Substitutions in a minibinder against an HTH cro/C1-type domain-containing protein

The target is an HTH cro/C1-type domain-containing protein, or one domain of it: MIKLTRLKEMIAEKGQTYKKCAAVIHVSPQTFTKKMHGSSMFGIEEANNLGDFLGMTGKEKIDIFLS

The starting binder, which serves as the initial template, is: SKRAAYEIFGKLEEILKQVELTPDDKRAFKDHARLIAKAKGLDNALFIVYIAINFFAANAGFSPEQLRLGDEYKATIRRIVNQ

This is the structural model for those sequences.
């Protein structure tokens, strides 16, 4: 469902950290790591806000989060 | 304008009128509507509509025909965002 490998690549390409991404979507770094391993789901606002922070278009959000 | 997003969300609403929604599902619909209104631009609004279709298809007891319609609306969204 979520293209987690592509999401990891985008975080790295943008020079961001899991700590900053976690802060952007208002979760702990530990919770963010769980979401990146597929152990916890992204909420609607979490996915949207993370995508905006990483400069995703709506198309990219659909492709990555809703594949 | 976000017109296409509201049109597709309206089609989802028509499906939902044919099913018995719980109070929680009614609240979820209003929450999705709020997020669509808040969304900046058509593509972001369509992302929220796509999520809404998946949510209600999974939770509202859609018939096979209603599931097919939901899939058609999602395909329409993908076509729009790929232009």
């Amino acid at each position: 469902m979520i293209k987690l490998t592509r999401l990891k690549e985008m975080i790295a390409e943008k020079g961001q950290t899991y700590k900053k991404c976690a802060a952007v979507i208002h979760v702990s770094p530990q919770t963010f790591t769980k979401k990146m391993h597929g152990s916890s789901m992204f909420g609607i606002e979490e996915a949207n806000n993370l995508g905006d922070f990483l400069g995703m278009t709506g198309k990219e959000k659909i492709d990555i989060f809703l594949s | 304008s976000k017109r296409a997003a509201y049109e597709i969300f309206g089609k989802l609403e028509e499906i939902l009128k044919q099913v018995e929604l719980t109070p929680d599902d009614k609240r979820a619909f209003k929450d999705h509507a709020r997020l669509i209104a808040k969304a900046k631009g058509l593509d972001n609004a369509l992302f929220i509509v796509y999520i809404a279709i998946n949510f209600f298809a999974a939770n509202a007891g859609f018939s096979p025909e209603q599931l097919r319609l939901g899939d058609e609306y999602k395909a329409t969204i993908r076509r729009i965002v790929n232009q």

All structures and changes in binding described here are computed predictions, not measurements.

The first design changes D to P at position 43 and Y to F at position 50, both in the binder's third helix. D43 rests against target G58, and Y50 against target I62 and L66. Predicted affinity falls, and no reliable complex emerges. Proline may disturb the helix, but the substitutions cannot be judged separately.

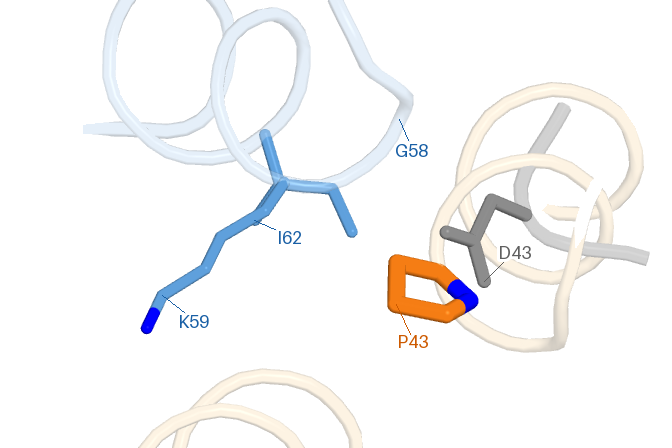
D to P at position 43 near target G58, K59 and I62, with the old side chain gray, the new one orange and target residues blue. Each close-up shows one of several predicted models, with close polar atoms joined by dashes; the text goes by what most predictions agree on, which may be fewer bonds.

The next design pairs Y to W at position 50 with R to Y at position 78, in the fourth helix, where R78 forms a salt bridge with target D63. Predicted affinity drops, and the binder's placement is uncertain. Extra bulk beside target I62 and L66, or the lost charge, could be responsible.

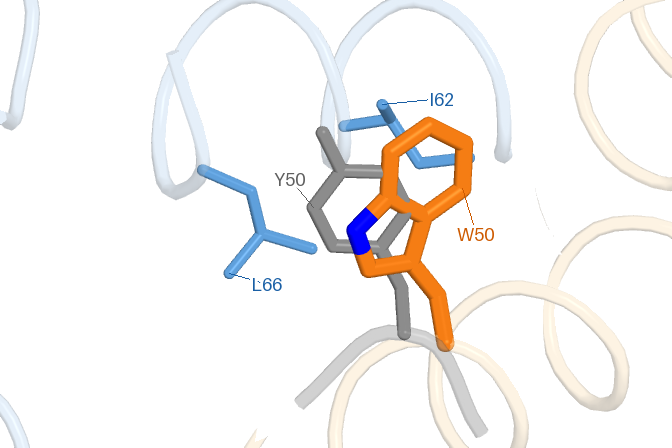
Y to W at position 50 beside target I62 and L66.

L to F at position 35, in the second helix, is combined with F to I at position 47, in the third. L35 contacts target I44 and E45, while F47 lies among target N48, K61, I62, F65 and L66. The result is a fall in predicted affinity, without a dependable binding mode. Isoleucine may fill the ring's space poorly, though either substitution could be the cause.

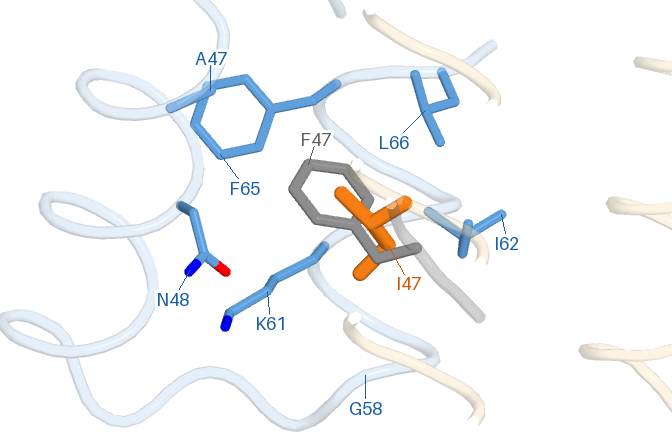
F to I at position 47 among target N48, K61, I62, F65 and L66.

R to Y at position 34 replaces a second-helix residue with no consistent target contact. Predicted affinity falls, and the complex is poorly defined. The contacts do not explain this, although removing a positive charge near target E45 may matter.

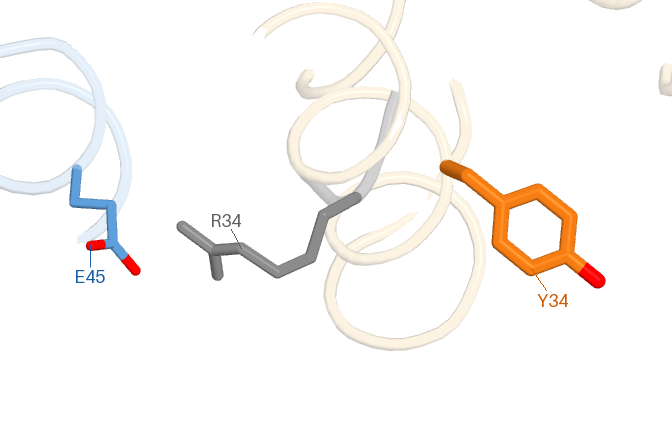
R to Y at position 34 near target E45, with the variant overlaid on the template's pose.

Y to M at position 50 and R to V at position 78 replace the ring against target I62 and L66 and the partner of target D63. Predicted affinity rises, and this design becomes the template. M50 contacts target L66, while V78 makes no lasting contact. Binder K38 also loses its salt bridge with target E45, and binder N82 its packing against target K59. Flexible methionine may suit the nonpolar surface, but this design alone cannot show that.

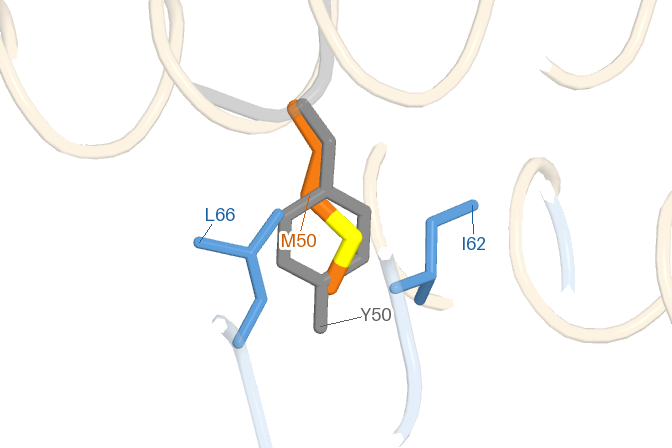
Y to M at position 50 beside target I62 and L66.

V to R at position 78 restores the original residue in place of the unengaged valine. Predicted affinity rises sharply, giving a new template. R78 now forms a hydrogen bond with the backbone of target L66, near the chain's end, and M50 adds contact with target I62. Arginine probably supplies reach and a donor group that valine lacks. Only M50 now differs from the start, so it accounts for the net gain.

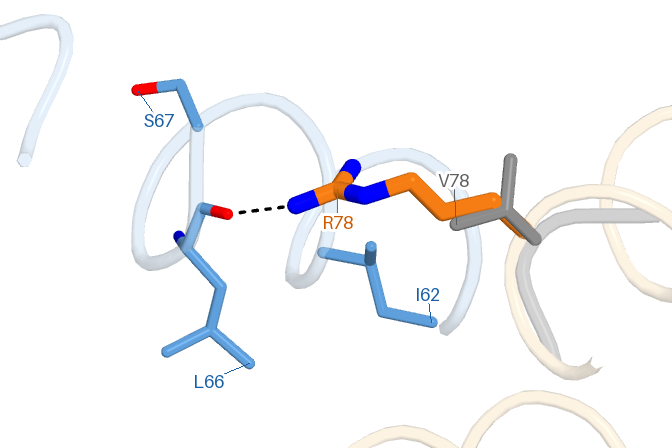
V to R at position 78 near target I62, L66 and S67.

F to Y at position 47 adds a hydroxyl to the widely contacting ring, while R to Q at position 78 replaces the donor to target L66. A large fall in predicted affinity follows. Y47 keeps most contacts but loses target F65, Q78 only grazes target I62, and binder H32 leaves target I44. A partly buried hydroxyl and the lost hydrogen bond are both plausible costs.

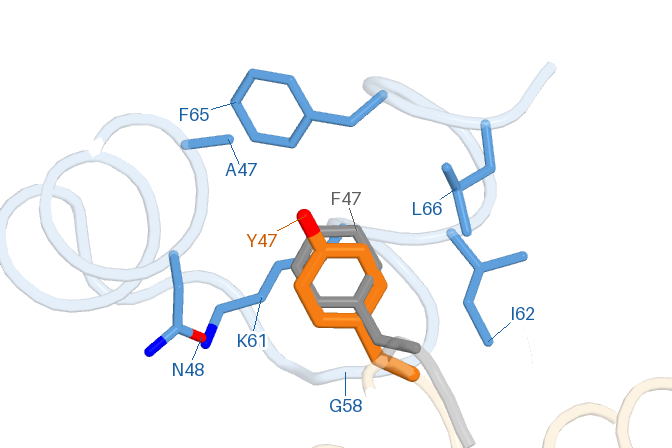
F to Y at position 47 among target N48, K61, I62, F65 and L66.

I to G at position 51 removes a third-helix side chain lying against target I44 and L66. Predicted affinity climbs steeply, and the design is adopted as the template. G51 scarcely meets either residue, but binder F47 gains target I44 and A47, and binder R34 forms a salt bridge with target E45. Although glycine usually destabilizes helices, the space it leaves apparently lets the partners seat more closely.

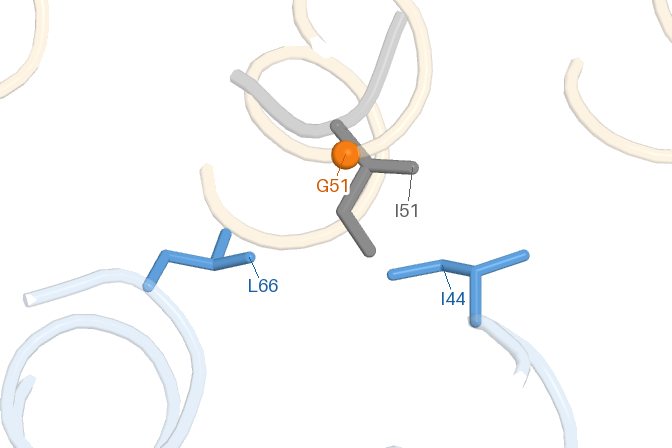
I to G at position 51 beside target I44 and L66.

M to Y at position 50, against target I62 and L66, accompanies R to I at position 78, the donor to the target backbone. Predicted affinity declines. Y50 keeps both neighbors, but I78 only brushes target I62, and binder V81 loses its contact with that residue. Both the returning ring and the missing hydrogen bond may contribute.

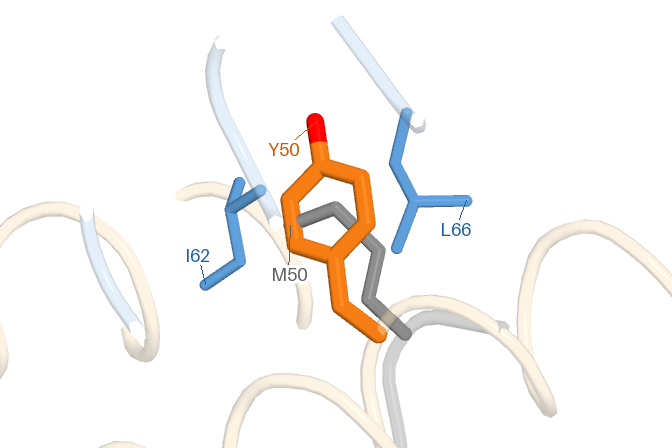
M to Y at position 50 beside target I62 and L66.

M to L at position 50 alone varies the side chain against target I62 and L66. Predicted affinity is essentially unchanged, and the template keeps methionine. L50 makes the same contacts, suggesting that either aliphatic side chain serves.

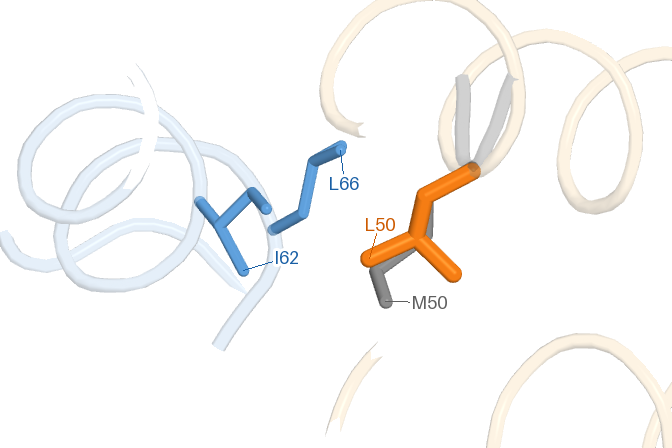
M to L at position 50 beside target I62 and L66.

A to K at position 37 alters a second-helix residue that does not engage the target. Predicted affinity holds steady, and the substitution is not retained. K37 also finds no stable partner, which likely explains the lack of effect.

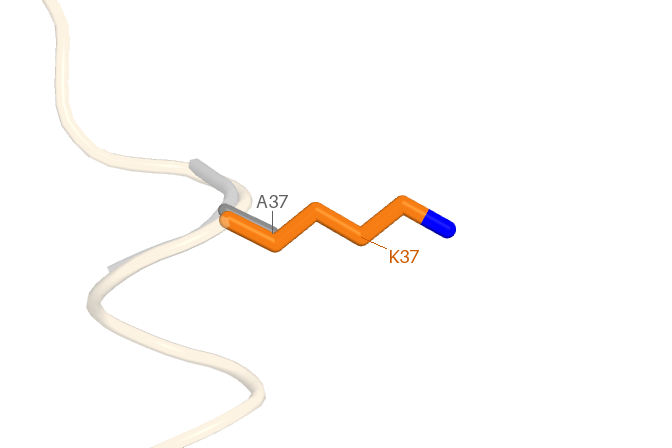
A to K at position 37, with no target residue close enough to draw.

N to L at position 44 replaces the binder's third-helix hydrogen bond partner for target K61. Predicted affinity falls sharply, and no trustworthy complex is obtained. Leucine cannot accept that bond and probably suits these polar surroundings poorly.

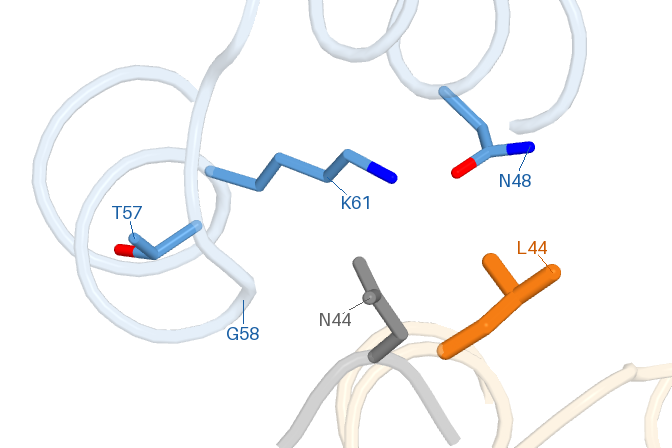
N to L at position 44 near target N48, T57, G58 and K61.

N to Q at position 44 keeps the amide that bonds to target K61 but lengthens the side chain. Here predicted affinity falls. Q44 lightly touches target D52, G58 and K61 without the hydrogen bond, so length appears to matter as well as polarity.

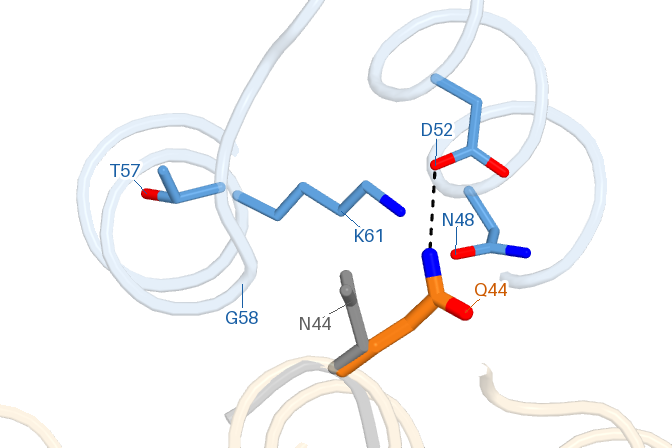
N to Q at position 44 near target D52, G58 and K61.

L to F at position 35 is now made alone, where leucine rests against target E45. The fall in predicted affinity is large, and the binding mode becomes uncertain. The rigid, larger ring may crowd the target helix bearing I44 and E45.

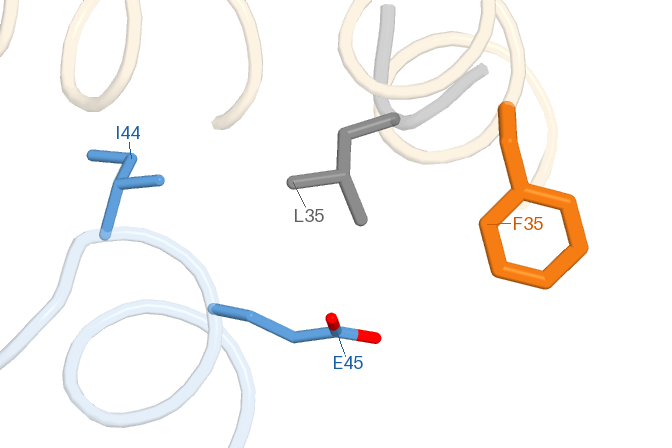
L to F at position 35 near target I44 and E45, with the variant overlaid on the template's pose.

G to P at position 61, in a binder loop without steady target contact, is paired with N to S at position 82, in the fourth helix, where N82 grazes target K59. Predicted affinity barely moves, and the template stands. P61 remains unengaged and S82 marginal, suggesting that both positions are peripheral.

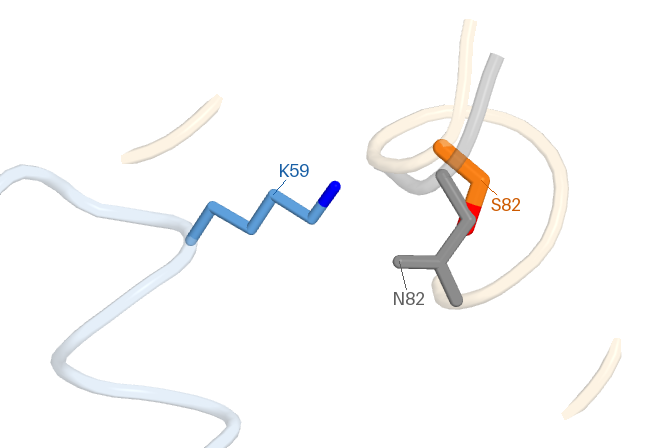
N to S at position 82 near target K59.

N to S at position 82 is also made alone, shortening the side chain that skims target K59. There is no appreciable change in predicted affinity, so N82 stays. S82 has no persistent contact, implying that the original one contributes little.

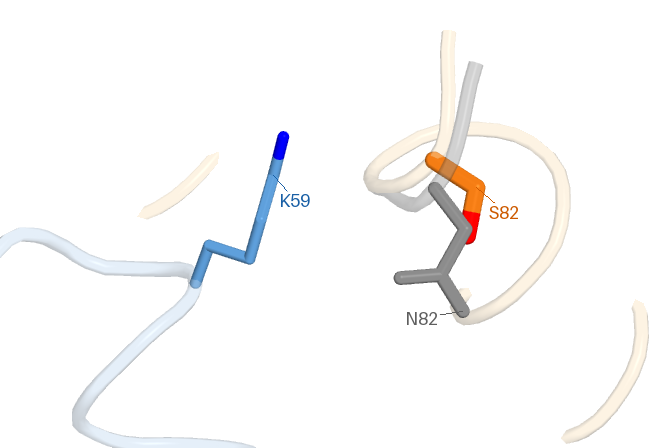
N to S at position 82, as a single substitution, near target K59.

The best design carries Y to M at position 50 and I to G at position 51, with a confidently modelled interface and predicted affinity far above the start: SKRAAYEIFGKLEEILKQVELTPDDKRAFKDHARLIAKAKGLDNALFIVMGAINFFAANAGFSPEQLRLGDEYKATIRRIVNQ

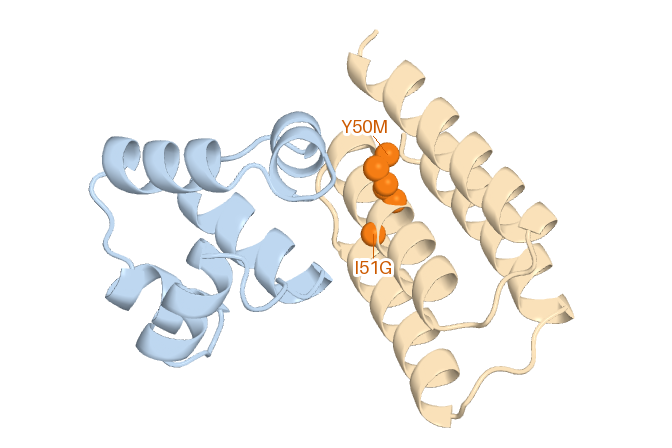
The final complex, with the target pale blue, the binder pale orange and side chains that differ from the start as orange spheres.

The predictions favor a binder that covers the target's nonpolar patch of I44, A47, I62, F65 and L66. Binder F47 is its center, although it was never varied alone. Methionine or leucine at position 50 suits target I62 and L66, and glycine at 51 appears to allow a close approach. Binder H32 and I48 add packing against target I44, and V81 against target I62. Around this core, the models favor asparagine at 44 for target K61, arginine at 78 for the backbone of target L66, and R34 and L35 beside target E45. They disfavor tyrosine at 34, phenylalanine at 35, leucine or glutamine at 44, isoleucine at 51 and valine at 78, and prefer methionine to tyrosine at 50. Binder positions 37, 61 and 82 tolerate the substitutions tried, without predicted gain.